# A nanobody against Stenotrophomonas Immunity protein 10

A phenylalanine sits on a strand of Immunity protein 10 from Stenotrophomonas, an aromatic ring in a site rich in acidic residues. This protein is the target, and the binder is a nanobody. Structures and changes in binding alike are computed from predicted interfaces, not measured.

Target sequence, possibly a single domain: MYTFNASVVFIEDDSHCLVVGLADGADDPSHYLILQSSRNFDEQDIRLGMDRLHLEIGGALQPCYGGLESVVLREVSLELLISGEARKKLGIDGAIEVVLTDVSCRARLDVALAQMCAANGVPFVAERK

Starting nanobody: EVQLVESGGGLVQAGGSLRLSCAASGFIYSTDTWTWYRQAPGKEREWVAAIYFNVLKLYADSVKGRFTISRDNSKNTVYLQMNSLKPEDTAVYYCNVKRGIAPPSGDEYWGQGTQVTVSS

This is the structural model for those sequences.
């Protein structure tokens, strides 16, 4: 399992992509999680699988595309279930869990993750408080 | 469509400081990722530092505590402040811009490079 306390949350949306990022610091963090949903792909990107949701964590040798099986946004945490193949690429055993140290970002995360997951066919649940 | 021009390189004594700049022409987006790479003669190009969305700053172990990356979106410019320079920092430093973190093919741009030489 890959777990950390997020003190940094960023959400960026423009004509190229939607990005959700969480990290345990802004300056050289020990742990981070970045999700990117790109809006434009060419034929080579599709052949390489780069049209799928990009998932990156701090400390992994490589990111992965696809392999995100579900996302649950809880009251004070974010949980990602990932496939066996993605766990191997990321070098982790189990799920990804991020604790939200500042819950003021939760509403923005809900909206962004709902959009990102819908665009990529990923089940998404936001728990009510 | 995007052109990158590095500047600020030069010759400096060990222990000295330099500030590199990378100025972009063309459209730059808030989701763009700026990265500095360097390449010494006879070596492979090495990742040095990156800044994601003016939020996350990442550094190679060899430069942690000595180098600082920063971004000025109003000037479409990224800086690399290099302090406590060592002879092993001698290289051509290249600026790179990507559309997002993991760009689709063709959405990556490189500058021409700027030479940094650190004398002992």
């Amino acid at each position: 399992m890959y777990t950390f306390n997020a003190s940094v949350v960023f959400i960026e949306d423009d004509s190229h992509c939607l990005v959700v990022g969480l990290a345990d610091g802004a300056d050289d963090p020990s742990h981070y999680l970045i999700l990117q949903s790109s809006r434009n792909f060419d034929e080579q990107d599709i052949r390489l699988g780069m049209d799928r949701l990009h998932l990156e964590i701090g400390g992994a040798l490589q990111p992965c595309y696809g392999g995100l099986e579900s996302v649950v946004l809880r009251e004070v945490s974010l949980e990602l279930l990932i496939s066996g193949e993605a766990r191997k690429k990321l070098g982790i055993d189990g799920a990804i869990e991020v604790v939200l140290t500042d819950v003021s970002c939760r509403a923005r995360l809900d909206v962004a993750l709902a959009q990102m997951c819908a665009a990529n066919g990923v089940p998404f649940v936001a728990e009510r408080k | 469509e995007v052109q990158l021009v590095e500047s600020g390189g030069g010759l400096v004594q060990a222990g000295g400081s330099l500030r590199l700049s990378c100025a972009a022409s063309g459209f730059i987006y808030s989701t763009d990722t700026w990265t500095w790479y360097r390449q010494a003669p006879g070596k492979e190009r090495e990742w040095v530092a990156a800044i994601y969305f003016n939020v996350l700053k990442l550094y190679a172990d060899s430069v942690k505590g000595r180098f600082t990356i920063s971004r000025d979106n109003s000037k479409n410019t990224v800086y690399l402040q290099m302090n406590s320079l060592k002879p092993e920092d001698t290289a051509v430093y290249y600026c790179n811009v990507k559309r997002g973190i993991a760009p689709p093919s063709g959405d990556e741009y490189w500058g021409q490079g700027t030479q940094v030489t650190v004398s002992s």

Numbering is sequential along each chain, not by antibody convention. Every replacement is in the binder, and each mutant is made from and compared with the parent, the best design so far.

## CDR1, CDR2 and the surrounding contacts

Problem: Binder Thr31 touches target Glu12 and Cys17 and hydrogen-bonds to Asp14. Binder Leu58 rests on target Pro29 and Tyr32, and binder Asp107 grazes target His16. What does T31H/L58V/D107L do?

Solution: It is predicted to impair binding, so the parent stays. His31 loses target Cys17 and the backbone bond to Asp14, Val58 loses target Pro29, and Leu107 has no lasting partner. Reduced packing may be responsible.

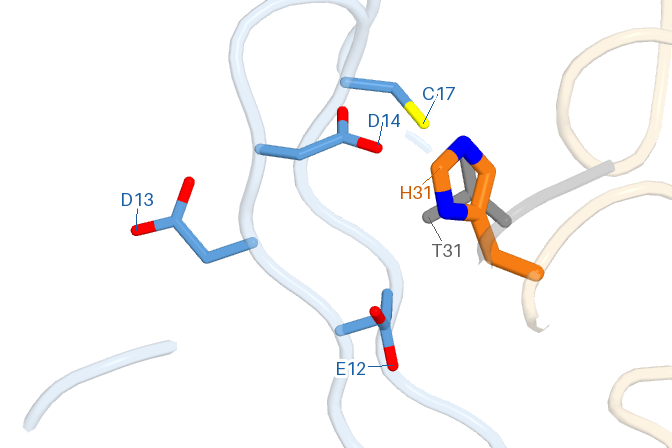
T31H is shown near target Glu12, Asp14 and Cys17, with the old side chain gray, the new one orange and target residues blue. These views use one predicted model apiece and draw its polar contacts as dashes; the description keeps to bonds found in a majority of the models.

Problem: Binder Leu58, in CDR2, lies against target Pro29 and Tyr32. How does L58F fare?

Solution: Predicted affinity is higher, and this mutant becomes the parent. Phe58 keeps both partners, and its broad face probably fits their rings better.

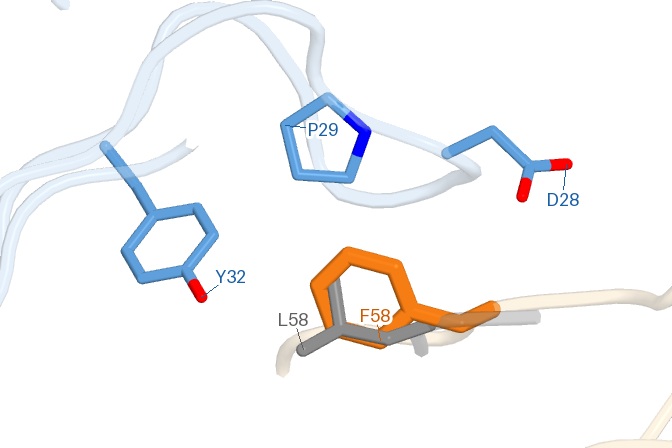
L58F is shown beside target Asp28, Pro29 and Tyr32.

Problem: Binder Tyr59 touches target Asp28 and forms a backbone hydrogen bond with it. In CDR3, Ile101 contacts target Cys17, Gln36, Ser38 and His54. What follows from Y59H/I101L?

Solution: Predicted binding is about the same, and the parent is kept. His59 adds a hydrogen bond to target Asp28, while Leu101 meets target Ile34 and His54 and makes a backbone bond to Gln36. Gains and losses may cancel.

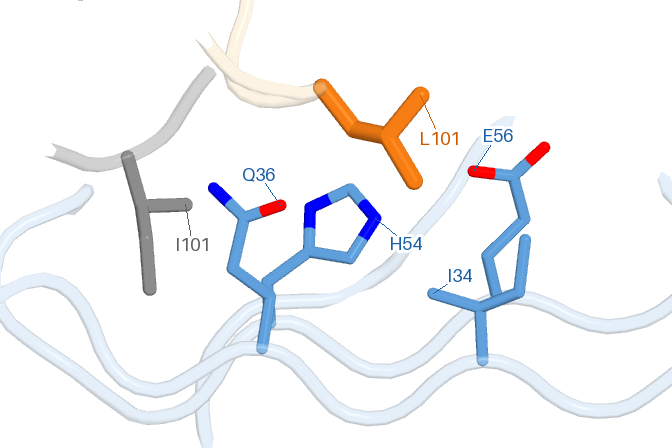
I101L is shown with target Ile34, Gln36 and His54, the old binder overlaid on the new pose.

Problem: Binder Leu56 nestles among target Phe10, Ala23 and Tyr32, and binder Tyr59 meets target Asp28. What is expected of L56R/Y59F?

Solution: It is expected to be a far weaker binder and is dropped. No reliable binding arrangement emerges. Placing charged arginine in a hydrophobic patch is a plausible cause, though the two replacements are not separated.

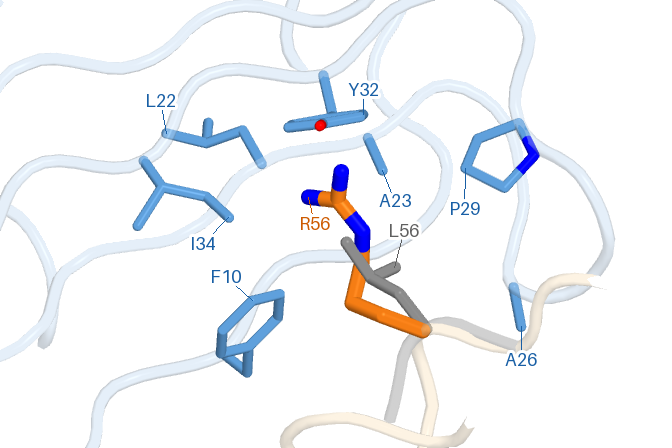
L56R is overlaid on the parent's pose near target Phe10, Ala23 and Tyr32.

Problem: In CDR1, Tyr29 hydrogen-bonds to target His16. In CDR2, Tyr52 touches target Ile34 and hydrogen-bonds to Glu56. How does Y29H/Y52R compare?

Solution: The pair is predicted to improve binding and is carried forward. Binder His29 touches target His16 and hydrogen-bonds to Asp14, while Arg52 forms a salt bridge with target Glu56. Both seem suited to their acidic neighbours, and either could supply the gain.

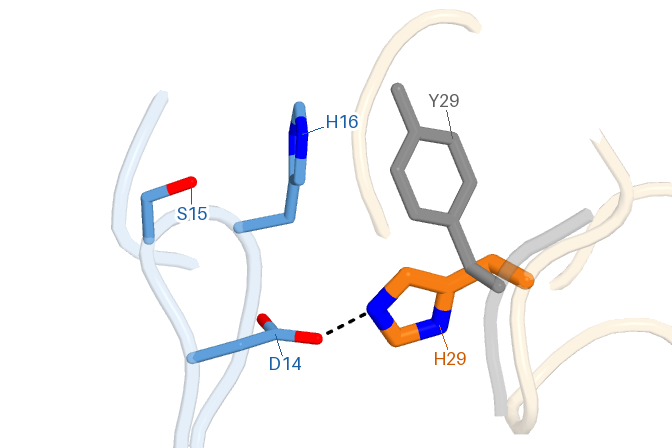
Y29H is shown beside target Asp14, Ser15 and His16.

Problem: Binder Lys57 pairs backbones with target Ala26 and Asp28 and touches Asp27, and binder Tyr59 also meets target Asp28. In CDR3, Pro103 skims target Ser38, Asn40, Phe41 and Asp45. What does K57R/Y59V/P103L do?

Solution: The mutant is expected to be a stronger binder and takes over as parent. Arg57 and Val59 preserve the backbone bonds, Arg57 adds a salt bridge to target Asp27, and Leu103 only brushes target His16. The new charge pair is a likely contributor, but it is not tested alone.

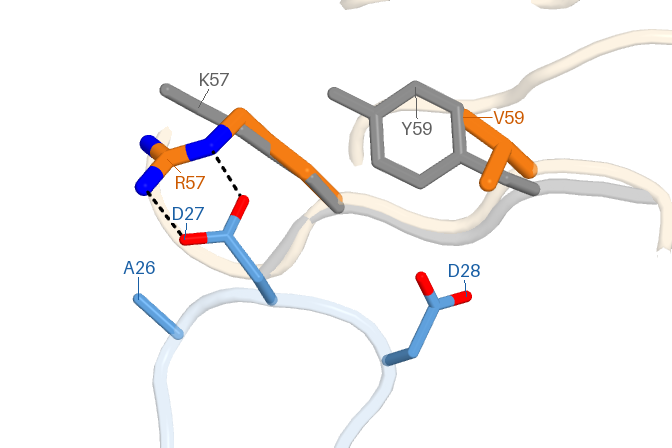
K57R/Y59V is shown along target Ala26, Asp27 and Asp28.

## The strands around target Phe10 and Asp14

Problem: Binder His29 contacts target Asp14 and His16, and Val55 in CDR2 leans on target Phe10. What happens with H29K/V55L?

Solution: Predicted affinity is much lower, so the parent stands. The nanobody shifts, with Lys29 bridging to target Asp45 and Leu55 touching target Val8 and Phe10. Either the new charge or the added bulk may pull it out of a better fit.

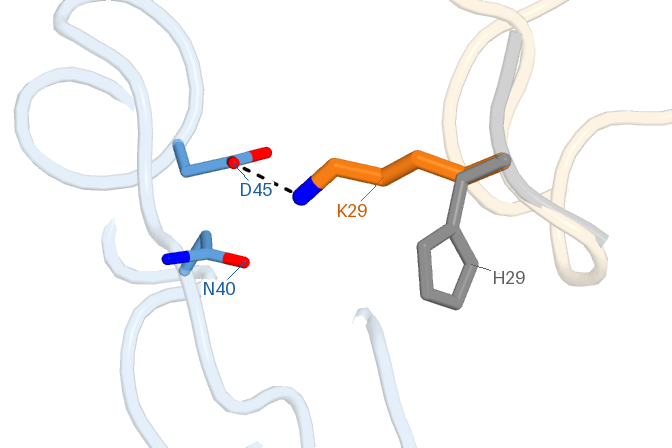
H29K is shown near target Asn40 and Asp45, the old binder overlaid on the new pose.

Problem: In this parent, binder Leu56 sits against target Phe10. What does L56S do?

Solution: This replacement is predicted to impair binding severely and is discarded. The nanobody can no longer be placed with confidence. Small, polar serine presumably cannot supply leucine's hydrophobic packing.

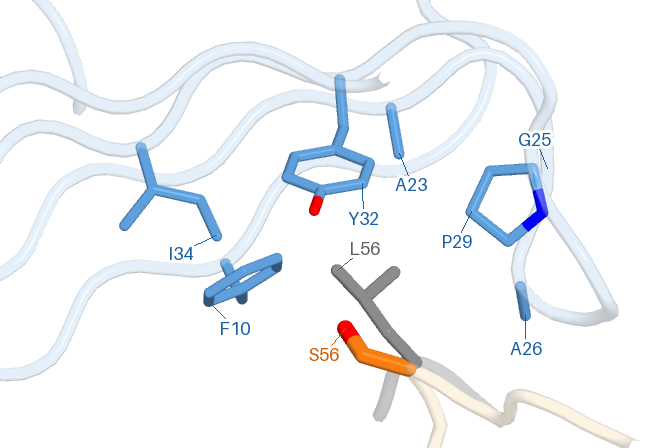
L56S is overlaid on the parent's pose near target Phe10, Ala23 and Tyr32.

Problem: Binder Arg52 bonds to target Tyr32 and Glu56, while binder Phe53 covers target Phe10, Val19, Ile34 and Gln36. How does R52M/F53L fare?

Solution: A weaker binder is expected, and neither replacement is kept. Met52 touches target Tyr32 without the hydrogen bond or salt bridge, and Leu53 reaches only target Phe10 and Ile34. Lost charge and lost surface may both matter.

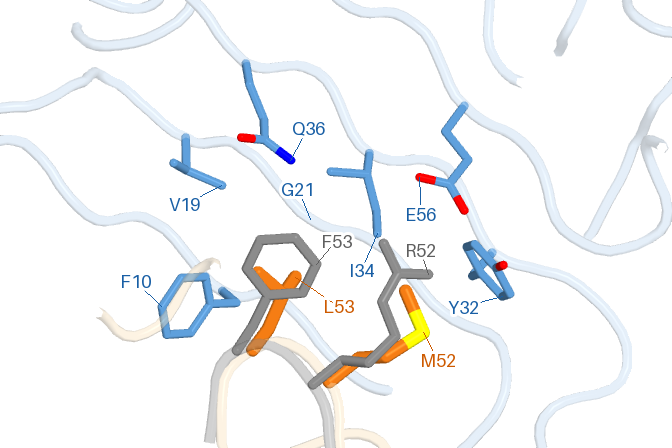
R52M/F53L is shown with target Phe10, Val19, Tyr32, Ile34, Gln36 and Glu56.

Problem: Binder His29 hydrogen-bonds to target Asp14, and binder Leu56 touches target Phe10. What follows from H29N/L56F?

Solution: Predicted affinity is far lower, and the parent remains. The nanobody moves, leaving Asn29 without a stable contact and Phe56 on target Ala23 and Ile34 instead of Phe10. The ring may be the wrong shape here, although losing the histidine could also contribute.

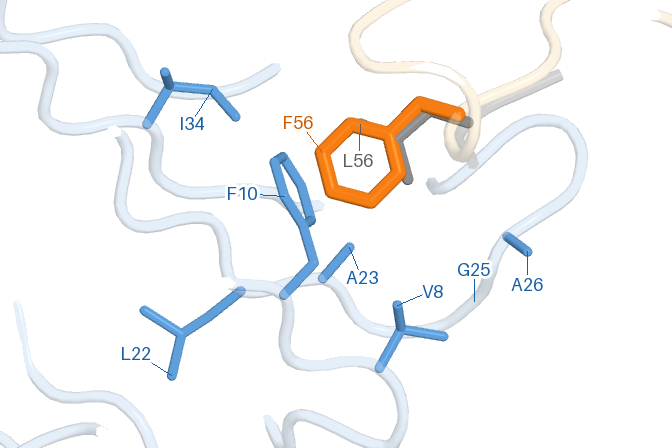
L56F is shown among target Phe10, Ala23 and Ile34.

Problem: Binder His29 meets target Asp14 and His16, while binder Phe53 and Leu56 share target Phe10. What is expected of H29R/F53K/L56F?

Solution: The combination is predicted to impair binding greatly and is set aside. With no dependable pose, contacts cannot explain the result. Lysine on a largely hydrophobic surface is one suspect.

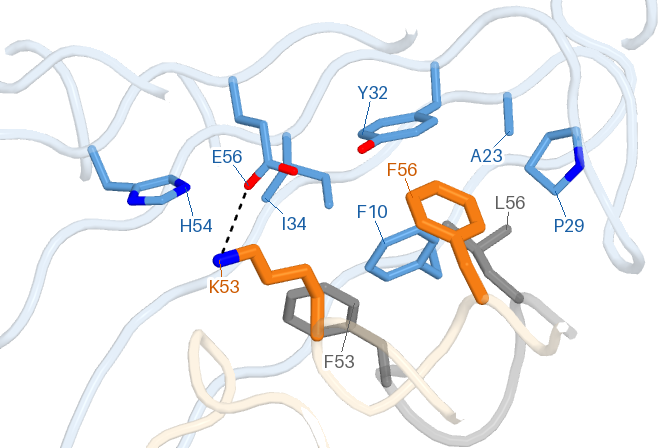
F53K/L56F is overlaid on the parent's pose near target Phe10, Tyr32 and Ile34.

## CDR3 and the edges of the site

Problem: Binder Phe58 lies on target Pro29 and Tyr32. Binder Leu103 and Pro104 graze target His16 and Asp42, respectively. How does F58L/L103I/P104V compare?

Solution: Its predicted affinity is lower, so it is dropped. Val104 gains target Leu48 and Met50, but Ile103 has no stable partner and Leu58 only skims target Asp28 and Pro29. Losing the ring probably hurts, consistent with L58F.

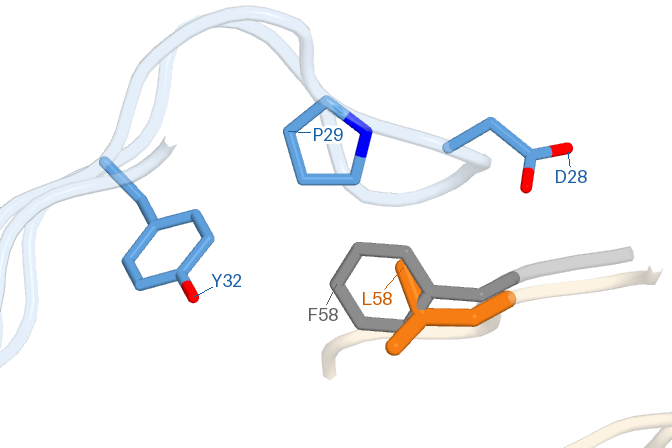
F58L is shown beside target Asp28, Pro29 and Tyr32.

Problem: Binder Val55 touches target Phe10, binder Arg57 pairs with target Asp27, and binder Pro104 brushes target Asp42. What does V55Q/R57E/P104G do?

Solution: It is expected to be a much weaker binder and is not kept. Glu57 retains the backbone bonds but brings negative charge close to target Asp27. Gln55 still meets target Phe10, and Gly104 grazes target Asp45. Repulsion is a likely cost, perhaps alongside glutamine's polarity and glycine's flexibility.

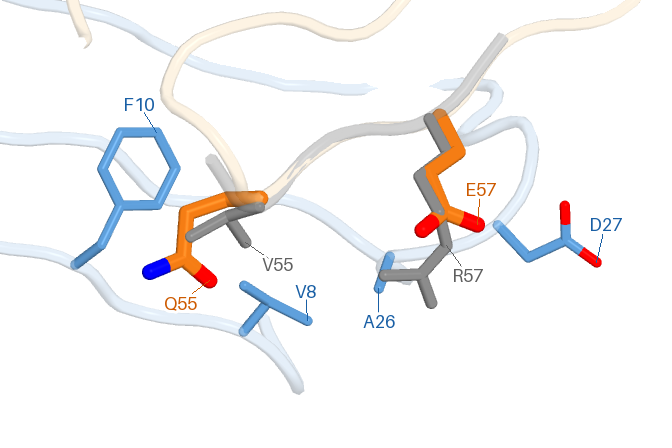
V55Q/R57E is shown with target Val8, Phe10, Ala26 and Asp27.

Problem: Binder Leu103 makes only glancing contact with target His16. What happens with L103Y?

Solution: Predicted affinity is essentially unchanged, and the parent stays. Tyr103 touches the same histidine just as lightly, suggesting that this side chain contributes little.

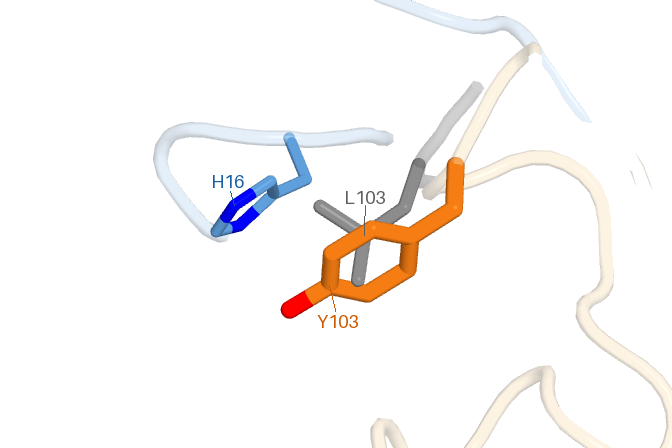
L103Y is shown near target His16.

Problem: In CDR1, Phe27 rests on target His16, and in CDR3, Ala102 touches target His16 and Cys17. How does F27L/A102P fare?

Solution: The pair is predicted to impair binding and is discarded. Leu27 holds no lasting contact, Pro102 meets target Asp45 instead, and binder His29 loses its hydrogen bond to target Asp14. The cost may lie in looser packing around target His16.

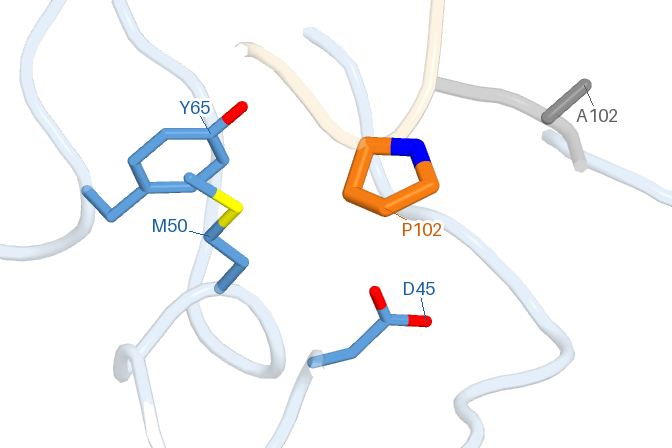
A102P is shown with target Asp45, Met50 and Tyr65, the old binder overlaid on the new pose.

## The whole interface

The best design carries Y29H/Y52R/K57R/L58F/Y59V/P103L. It is expected to be a far stronger binder than the starting nanobody, and its interface is modelled with confidence.

Its sequence: EVQLVESGGGLVQAGGSLRLSCAASGFIHSTDTWTWYRQAPGKEREWVAAIRFNVLRFVADSVKGRFTISRDNSKNTVYLQMNSLKPEDTAVYYCNVKRGIALPSGDEYWGQGTQVTVSS

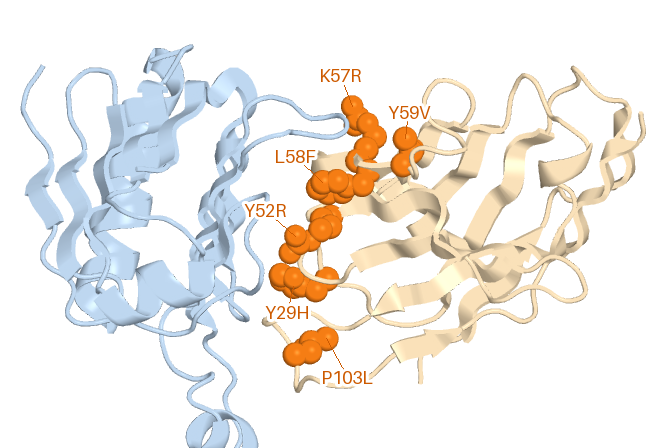
The final complex is shown with the target pale blue, the binder pale orange and side chains that differ from the start as orange spheres.

The predictions favor a hydrophobic CDR2 core, with binder Phe53, Val55 and Leu56 around target Phe10, and an aromatic ring at binder position 58 against target Pro29 and Tyr32. Binder Leu56 and Phe58 have the clearest support, because single replacements test them.

Around that core, the predictions favor partners for the target's acids: binder Arg52 for Glu56, binder Arg57 for Asp27 and binder His29 for Asp14. They also favor keeping binder Phe27 and the small Ala102 against target His16. These preferences are inferred from combined replacements. Binder position 59, which bonds through its backbone, and position 103 appear more tolerant.

The computed results argue against serine at binder position 56. Less directly, they argue against arginine or phenylalanine there, a smaller side chain at 58, an acid at 57, and giving up the histidine at 29, the ring at 53 or the valine at 55.